# Reshaping an antibody Fv against a bacterial helix-turn-helix domain

The target is the helix-turn-helix domain of a bacterial XRE-family DNA-binding transcriptional regulator.

Target sequence: MDDIALYEAAKAADDGNRIPAEVLYATLDGAHRIKAWRNYRKLTLQALADSAGISKAFLSQIENGKRTGTIAVLSALARALDVPVDLLAE

Starting Fv: VH: EVQLVESGGGLVQPDGSLRLSCAVSGYSITSGYNHNWIRQAPGKGLEWVASVASLGSTFYNPSVKGRITISRDDSKNTFYLQMNSLRAEDTAVYYCARWVNIGRGSLLDVWGQGTLVTVSS VL: DIQLTQSPSSLSASVGDRVTITCRASQSLSYDGIDYLNWYQQKPGKAPKLLIYAASSLQSGVPSRFSGSGSGTDFTLTISSLQPEDFATYYCQQDYDFPRTFGQGTKVEIK

Computed backbone of the complex, before any changes:
């Protein structure tokens, strides 16, 4: 199944959908899942960091895979991105 | 004018409970600001206690986790510190403060006057 | 946790003196050219007041005799000509990581 067909299948399967096609494709292309969700929500790094109550430096380290967030941090990011926290956990 | 005003301090017995309030005026606590409690034991330095983010997520200093809860009431534009199982080492002036990201850094820009909590032995 | 160590713990100085206070972090506080290190002033019986943010940026309303410098792990607060109202305790604070932490403070007293 090519990438376009996978993308269209994911969009067509939106039944209370867990992961949007844009997020899925970004992660398949190597983006960190938090960055992929942030881009999907059209949030800047600054805006997400503000909403989650963490510094921009700390969020950047998480998005670049240099740090794994604690459960408290991941929960804050999940709330700010409006997604279930299990979609951000690895 | 932006103001943070703490209240609810006082004398409390060991193992007792106390709820501190920080009343905010001049802006809405839901408008993208994060709020903190910082404490200072008599003659000692400053210690960060807890934060609540603008969307409600909470963070705690490990030294107080399990005994202290930060919360807020958006309708009263007030945030709180619930302190349980109080010990002598919790005796301090408790400040509330606003945290901001400003693009070129992040900082605690506005502080309340503080409220004293004394845990008698 | 990021530990901040201030030096000295206290000092005595005269009005007009140049005062320097250092703060050393247990790890770098730099991200994208910004150092997440702030300085606060606290007078007895009063709340802390922000002086310097991002290592070197002066907060609005703070006299220009206050300056901050340094990057990475080593930072300095300088008062170029000490005034009577500057006798206080000074704290550095990092906002790079959780938990947010403060230095132990430096008390500046009149000689």
């Amino acid at each position: 199944m090519d990438d376009i067909a996978l993308y269209e299948a994911a969009k067509a399967a939106d039944d209370g959908n867990r992961i949007p096609a844009e997020v899925l494709y970004a992660t398949l292309d190597g983006a960190h899942r938090i960055k992929a969700w942030r881009n999907y929500r059209k949030l800047t790094l600054q805006a997400l960091a503000d909403s989650a109550g963490i510094s921009k430096a700390f969020l950047s380290q998480i998005e670049n895979g240099k740090r794994t967030g604690t459960i408290a941090v991941l929960s804050a990011l999940a709330r700010a991105l409006d997604v279930p926290v299990d979609l951000l956990a690895e | 004018e932006v103001q943070l005003v703490e209240s609810g301090g006082g004398l409390v017995q060991p193992d007792g409970s106390l709820r501190l309030s920080c009343a905010v005026s001049g802006y809405s606590i839901t408008s993208g600001y994060n709020h903190n409690w910082i404490r200072q034991a008599p003659g000692k330095g400053l210690e960060w206690v807890a934060s609540v983010a603008s969307l409600g997520s909470t963070f705690y200093n490990p030294s107080v986790k399990g005994r202290i809860t930060i919360s807020r009431d958006d309708s009263k534009n007030t945030f709180y510190l619930q302190m349980n199982s109080l010990r002598a080492e919790d005796t301090a002036v408790y400040y509330c403060a606003r945290w901001v990201n400003i693009g070129r850094g992040s900082l605690l820009d506005v502080w309340g006057q503080g409220t004293l909590v004394t845990v008698s032995s | 946790d990021i530990q901040l160590t201030q030096s000295p713990s206290s000092l005595s100085a005269s009005v007009g003196d140049r005062v320097t206070i250092t703060c050393r972090a247990s790890q770098s506080l730099s991200y994208d050219g910004i150092d997440y290190l702030n300085w606060y002033q606290q007078k007895p019986g009063k709340a802390p007041k922000l002086l310097i943010y991002a290592a070197s940026s002066l907060q609005s309303g703070v006299p220009s005799r206050f300056s901050g410098s340094g990057s990475g792990t080593d930072f300095t607060l300088t008062i170029s000509s000490l005034q009577p109202e500057d006798f206080a305790t000074y704290y550095c604070q990092q906002d790079y990581d959780f938990p947010r932490t403060f230095g132990q403070g430096t008390k500046v007293e009149i000689k």

HC and LC mark the antibody's heavy and light chains, each numbered sequentially. All structures and outcomes here are computed, and none has been checked by experiment.

The starting Fv sits across the target loop Gly53–Ile54–Ser55 and nearby helices. From CDR-H2, HC Leu55, Ser57 and Phe59 cover a largely nonpolar patch that includes target Ala72, Val73, Ala76 and Ala80. CDR-H3 lays HC Trp99 on the loop and reaches target Asp50 and Lys56. LC Tyr31, Tyr36, Tyr96 and Phe98 gather around the helix that begins at target Lys56, while LC Asp97 forms a salt bridge with target Arg67.

Each trial modifies the incumbent, the best design so far, and is judged against it.

## Trial 1: HC Asn101→Gln and LC Phe98→Gln

Predicted binding is weaker with these two glutamines, and the starting design stays. HC Asn101 rests against target Asp50, and LC Phe98 against target Ile54 and Phe58. The variant cannot be placed reliably, so its contacts are unknown. Trading an aromatic ring for an amide beside hydrophobic residues is plausibly costly, but the longer side chain at HC 101 could also contribute.

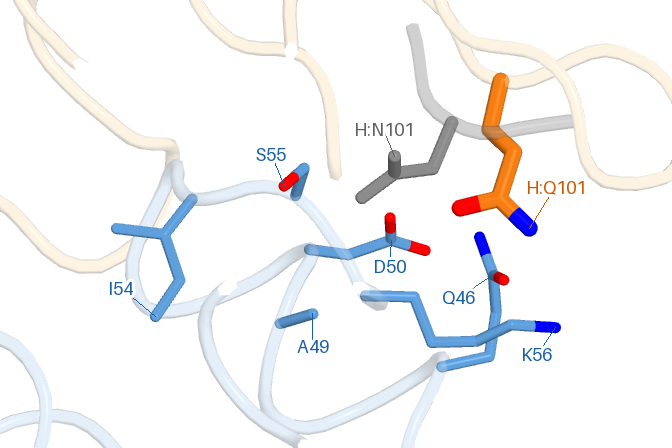
HC Asn101→Gln overlaid on the earlier pose near target Gln46, Asp50 and Lys56, with the old side chain gray, the new one orange and target residues blue. Only one of the repeated predictions is pictured each time, with dashes for its possible hydrogen bonds; the description keeps to bonds found in a majority of the models.

## Trial 2: HC Asn34→Leu and LC Phe98→Trp

This pair makes predicted binding much weaker and is dropped. HC Asn34 only grazes target Asp50 and Gly53, and leucine removes its capacity for side-chain hydrogen bonds. Tryptophan keeps LC 98 aromatic but needs more room beside target Ile54 and Phe58. With no dependable pose, neither explanation can be preferred.

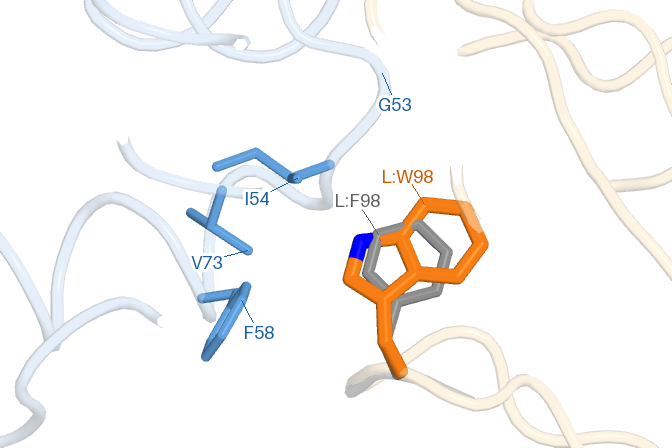
LC Phe98→Trp overlaid on the earlier pose beside target Gly53, Ile54, Phe58 and Val73.

## Trial 3: HC Gly103→Lys

With lysine here, predicted binding is much stronger, and the variant becomes the incumbent. Like the glycine, HC Lys103 hydrogen-bonds to target Lys56 through its backbone. The gains are nearby: HC Asn101 now bonds to target Gln46 through its own backbone, and also to the backbone of target Ile54. HC Phe59 loses touch with Ile54.

The lysine forms no salt bridge, so I suspect that replacing a flexible glycine settles CDR-H3 into a shape that presents Asn101 better.

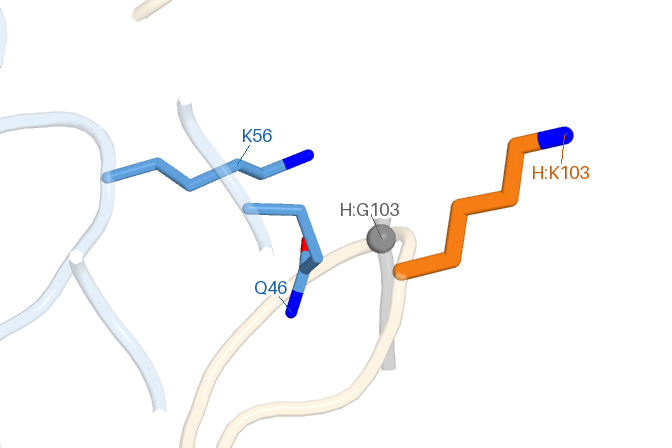
HC Gly103→Lys with target Gln46 and Lys56.

## Trial 4: LC Tyr31→Asp and LC Tyr96→Ala

Predicted binding strengthens, and both changes are carried forward. LC Tyr31 lay across target Leu45, Lys56, Ala57 and Ser60; the aspartate keeps Ala57 and hydrogen-bonds to Ser60. LC Tyr96 packed against target Ala57 and Gln61 and made backbone bonds with Ser55 and Phe58, whereas alanine just brushes this stretch. HC Asn101 also loses its packing on target Asp50, and LC Arg100 its bond to target Gly53.

So a smaller footprint fares better. Less crowding or the new polar contact might explain that, but neither change is tested alone.

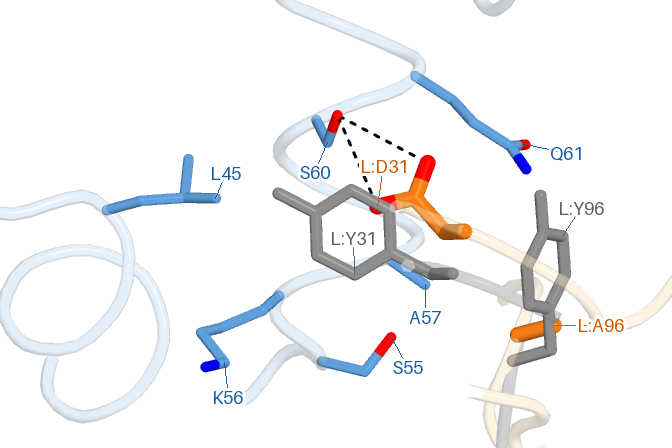
LC Tyr31→Asp and Tyr96→Ala with target Ser55, Lys56, Ala57, Ser60 and Gln61.

## Trial 5: LC Ala96→Leu

Leucine weakens predicted binding, so alanine stays. The larger side chain extends to target Gln61 and Arg67 but touches them only lightly. Meanwhile LC Gln27 loses its hydrogen bond to target Arg67, LC Asp95 its backbone bond to target Ser55, and LC Phe98 its packing on target Phe58. New packing by HC Asn34 and LC Asp31 evidently does not compensate. The leucine seems to unsettle its neighbours without finding a pocket of its own.

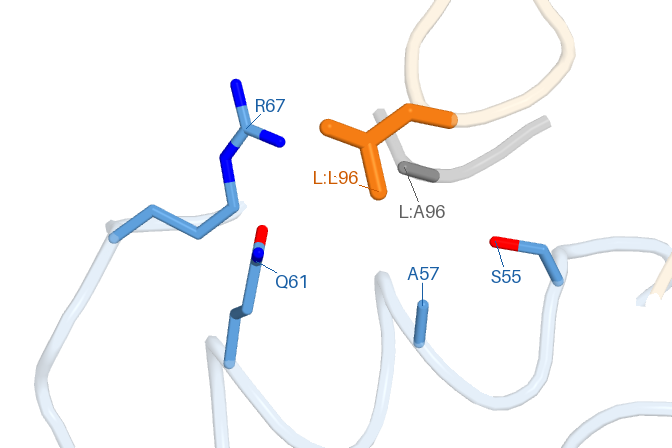
LC Ala96→Leu with target Ser55, Ala57, Gln61 and Arg67.

## Trial 6: HC Leu55→Ile and LC Asp95→Tyr

The result is far weaker predicted binding, and the incumbent stands. HC Leu55 nestles against target Ser51, Arg79 and Ala80, with a backbone bond to Arg79, while the LC Asp95 backbone bonds to target Ser55. Isoleucine branches closer to the main chain, and tyrosine adds a large ring, so either might disturb these bonds. The variant has no trustworthy pose to show which.

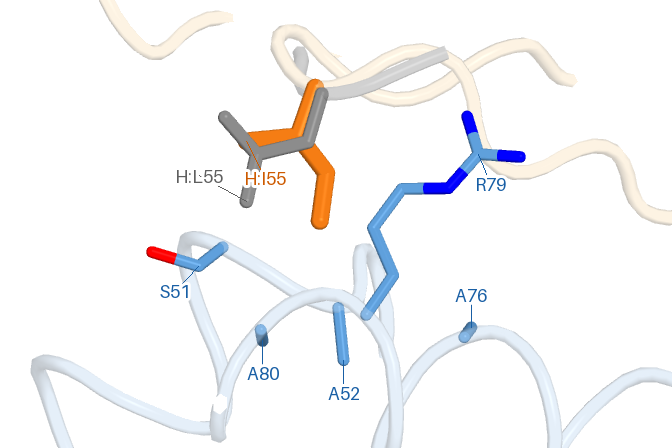
HC Leu55→Ile overlaid on the earlier pose near target Ser51, Ala76, Arg79 and Ala80.

## Trial 7: HC Ser106→Asn

Predicted binding is much weaker, and serine is kept. HC Ser106 makes glancing contact with target Ser55, and asparagine packs against it more fully. LC Tyr36 loses that same serine, although HC Phe59 and LC Phe98 gain target Ile54 and HC Asn101 regains target Asp50. These contacts do not explain so large a drop; the position may be sensitive to exact fit.

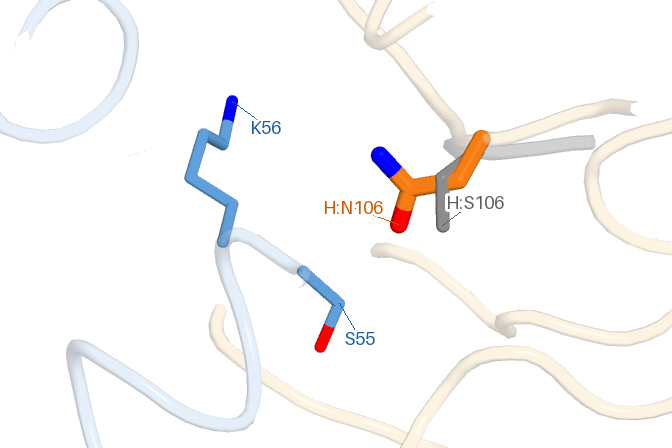
HC Ser106→Asn with target Ser55 and Lys56.

## Trial 8: HC Ser57→Asn and HC Trp99→Phe

Together these give stronger predicted binding and a new incumbent. HC Asn57 sits on target Ala76 just as the serine did. HC Phe99 holds target Ile54 and Ser55 but gives up the tryptophan's contact with Gly53, which HC Asn34 now takes. HC Asn101 adds packing on target Gln46 and Ser55, while LC Tyr36 leaves Ser55.

A smaller ring may let its neighbours close around the target loop, though the benefit belongs to the pair.

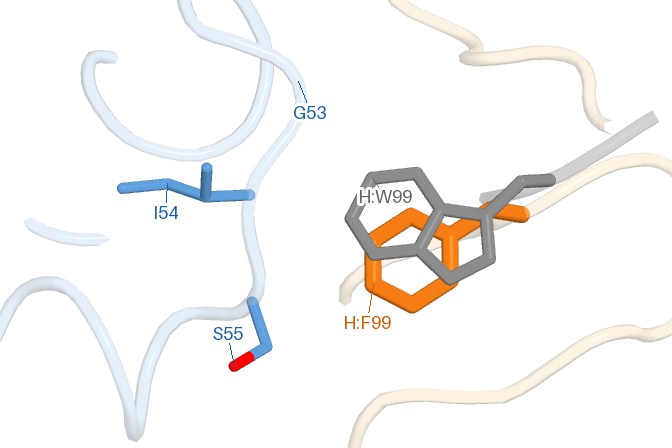
HC Trp99→Phe with target Gly53, Ile54 and Ser55.

## Trial 9: HC Ser54→Leu and HC Gly105→Gln

Far weaker predicted binding rules this pair out. HC Ser54 skims target Asp50 and Ser51, and HC Gly105 skims target Lys56. Both replacements are larger, and no convincing pose emerges. Light contact need not mean spare room: either small residue may be permitting a close approach or a particular loop shape.

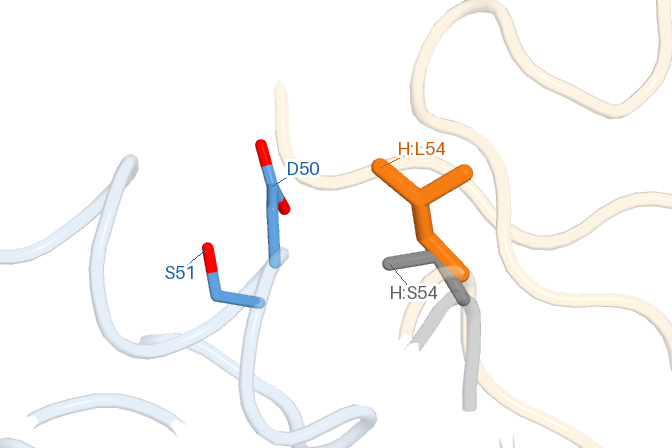
HC Ser54→Leu with target Asp50 and Ser51.

## Trial 10: HC Gly56→Ile and LC Phe98→Tyr

Here predicted binding is much weaker, and neither change is kept. HC Ile56 hardly contacts target Arg79, much like the glycine. LC Tyr98 keeps target Phe58 and adds Ile54, but HC Phe99 loses Ile54 and HC Asn34 loses target Gly53. The heavy chain's hold on the target loop appears looser, and this trial cannot say which change is responsible.

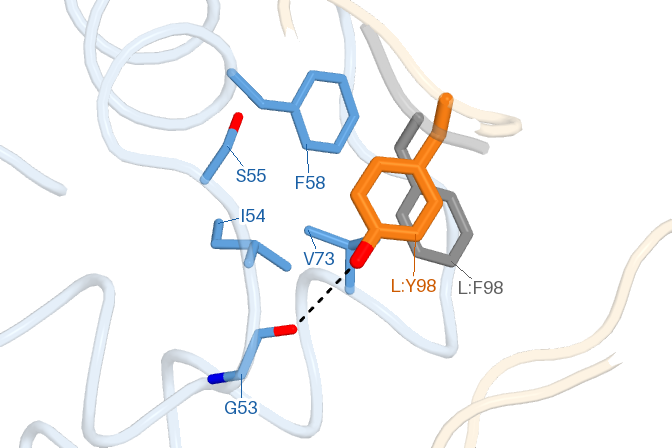
LC Phe98→Tyr with target Gly53, Ile54, Ser55, Phe58 and Val73.

## Trial 11: HC Ser106→Gly

Glycine leaves predicted binding far weaker, so the incumbent holds. HC Ser106, which by now packs against target Ser55, gives way to a residue with no persistent contact, and HC Phe99 slips off target Ile54. Since asparagine also fared badly, serine probably supplies the size and local structure this part of CDR-H3 needs.

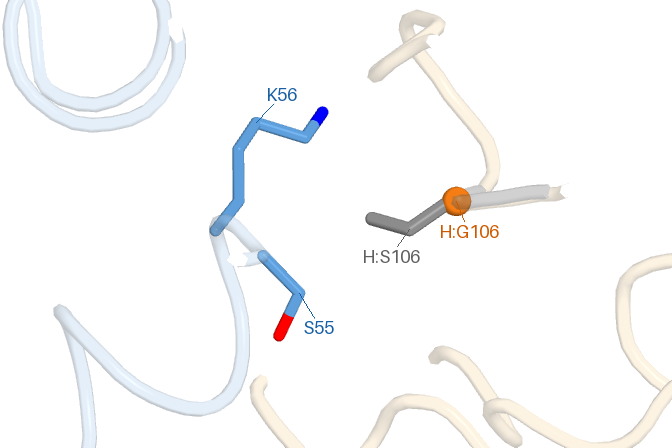
HC Ser106→Gly with target Ser55 and Lys56.

## Trial 12: HC Leu55→Gly

Predicted binding weakens, and leucine remains. Glycine preserves the backbone bond to target Arg79 and adds one to the target Ser51 backbone, while HC Ser54 gains a bond to the target Asp50 backbone. What disappears is the leucine's packing against target Ser51 and Ala80. That nonpolar cover appears to be worth more than the added hydrogen bonds.

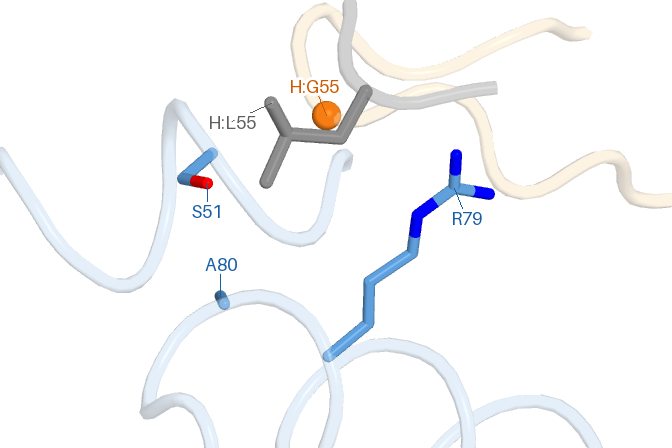
HC Leu55→Gly with target Ser51, Arg79 and Ala80.

## Trial 13: HC Gly105→Asp and LC Asp95→Leu

This combination is set aside with much weaker predicted binding. An aspartate might seem a natural partner for target Lys56, which HC Gly105 grazes, but no reliable pose supports that pairing. Leucine, meanwhile, replaces the polar LC Asp95, which packs against target Ser55 and bonds to it through the backbone. Both positions have now appeared in two unfavourable pairs, which suggests caution without convicting either.

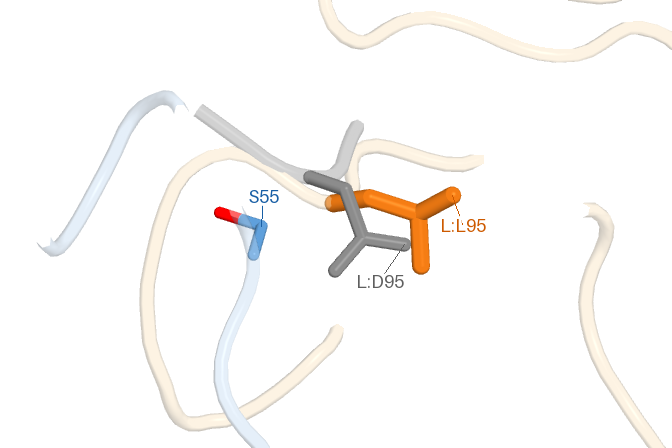
LC Asp95→Leu overlaid on the earlier pose beside target Ser55.

## Trial 14: HC Phe59→Asn

On its own, asparagine makes predicted binding far weaker, and it is discarded. HC Phe59 covers target Ala72, Val73 and Ala76; without it the Fv has no well-defined pose. A short polar amide is a poor match for these methyl-rich side chains, so the ring probably acts as a hydrophobic anchor.

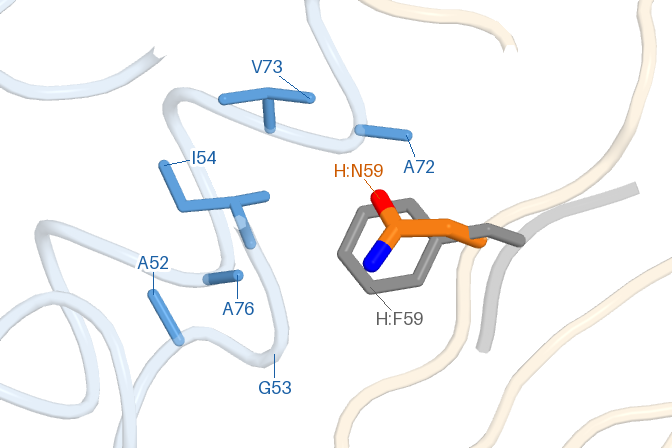
HC Phe59→Asn with target Ile54, Ala72, Val73 and Ala76.

## Trial 15: HC Gly56→Ile

Predicted binding is much weaker, leaving the incumbent in place. The glycine's faint contact with target Arg79 vanishes, though HC Asn57 gains a hydrogen bond to Arg79 and HC Phe59 gains target Gly53. The contacts hardly account for the loss; CDR-H2 may need a backbone turn that glycine adopts easily and isoleucine resists. This change could alone explain trial 10, which leaves LC Tyr98 unjudged.

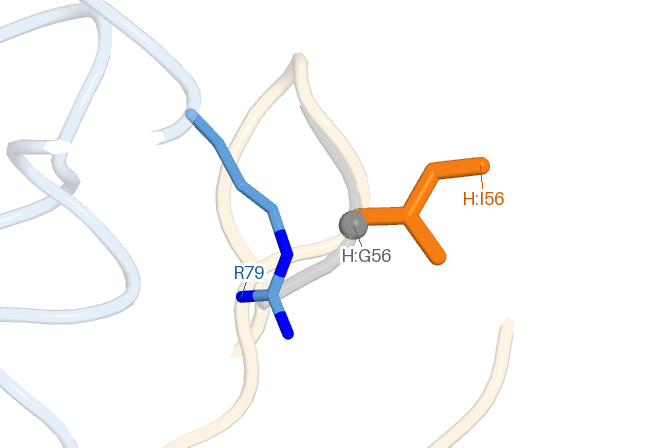
HC Gly56→Ile with target Arg79.

## The resulting design

The best design overall comes from trial 8. It carries HC Ser57→Asn, Trp99→Phe and Gly103→Lys, with LC Tyr31→Asp and Tyr96→Ala. Its modelled interface is confident, and predicted binding is much stronger than at the start.

Final Fv: VH: EVQLVESGGGLVQPDGSLRLSCAVSGYSITSGYNHNWIRQAPGKGLEWVASVASLGNTFYNPSVKGRITISRDDSKNTFYLQMNSLRAEDTAVYYCARFVNIKRGSLLDVWGQGTLVTVSS VL: DIQLTQSPSSLSASVGDRVTITCRASQSLSDDGIDYLNWYQQKPGKAPKLLIYAASSLQSGVPSRFSGSGSGTDFTLTISSLQPEDFATYYCQQDADFPRTFGQGTKVEIK

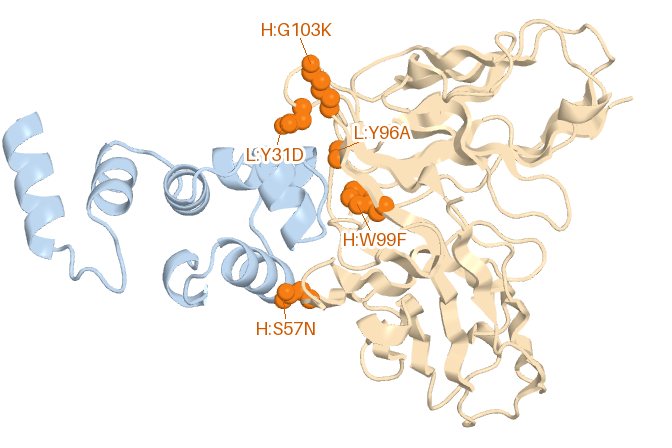
The final complex, with the target pale blue, the binder pale orange and side chains that differ from the start as orange spheres.

## What this target wants from a binder

The predictions favor hydrophobic cover on the helical patch: HC Phe59 over target Ala72, Val73 and Ala76, and HC Leu55 against target Ser51 and Ala80. They also favor a close polar fit from CDR-H3, with lysine at HC 103, serine at HC 106, and HC Asn101 hydrogen-bonding to target Gln46, Asp50, Ile54 and Lys56.

In the preferred model, HC Phe99 covers target Ile54 and Ser55, and LC Phe98 meets target Phe58. The light chain otherwise leans on small or polar residues: LC Asp31 at target Ser60, LC Asp95 at Ser55, LC Ala96 at Gln61, and LC Gln27 and Asp97 at Arg67. Most of these are supported only by paired changes or by their modelled contacts.

The computed outcomes argue against stripping the hydrophobic side chains from HC 55 or 59, resizing HC Ser106, or putting branched bulk at HC 56 or LC 96. Extra contacts alone are a poor guide here, since several variants gain them and still have weaker predicted binding.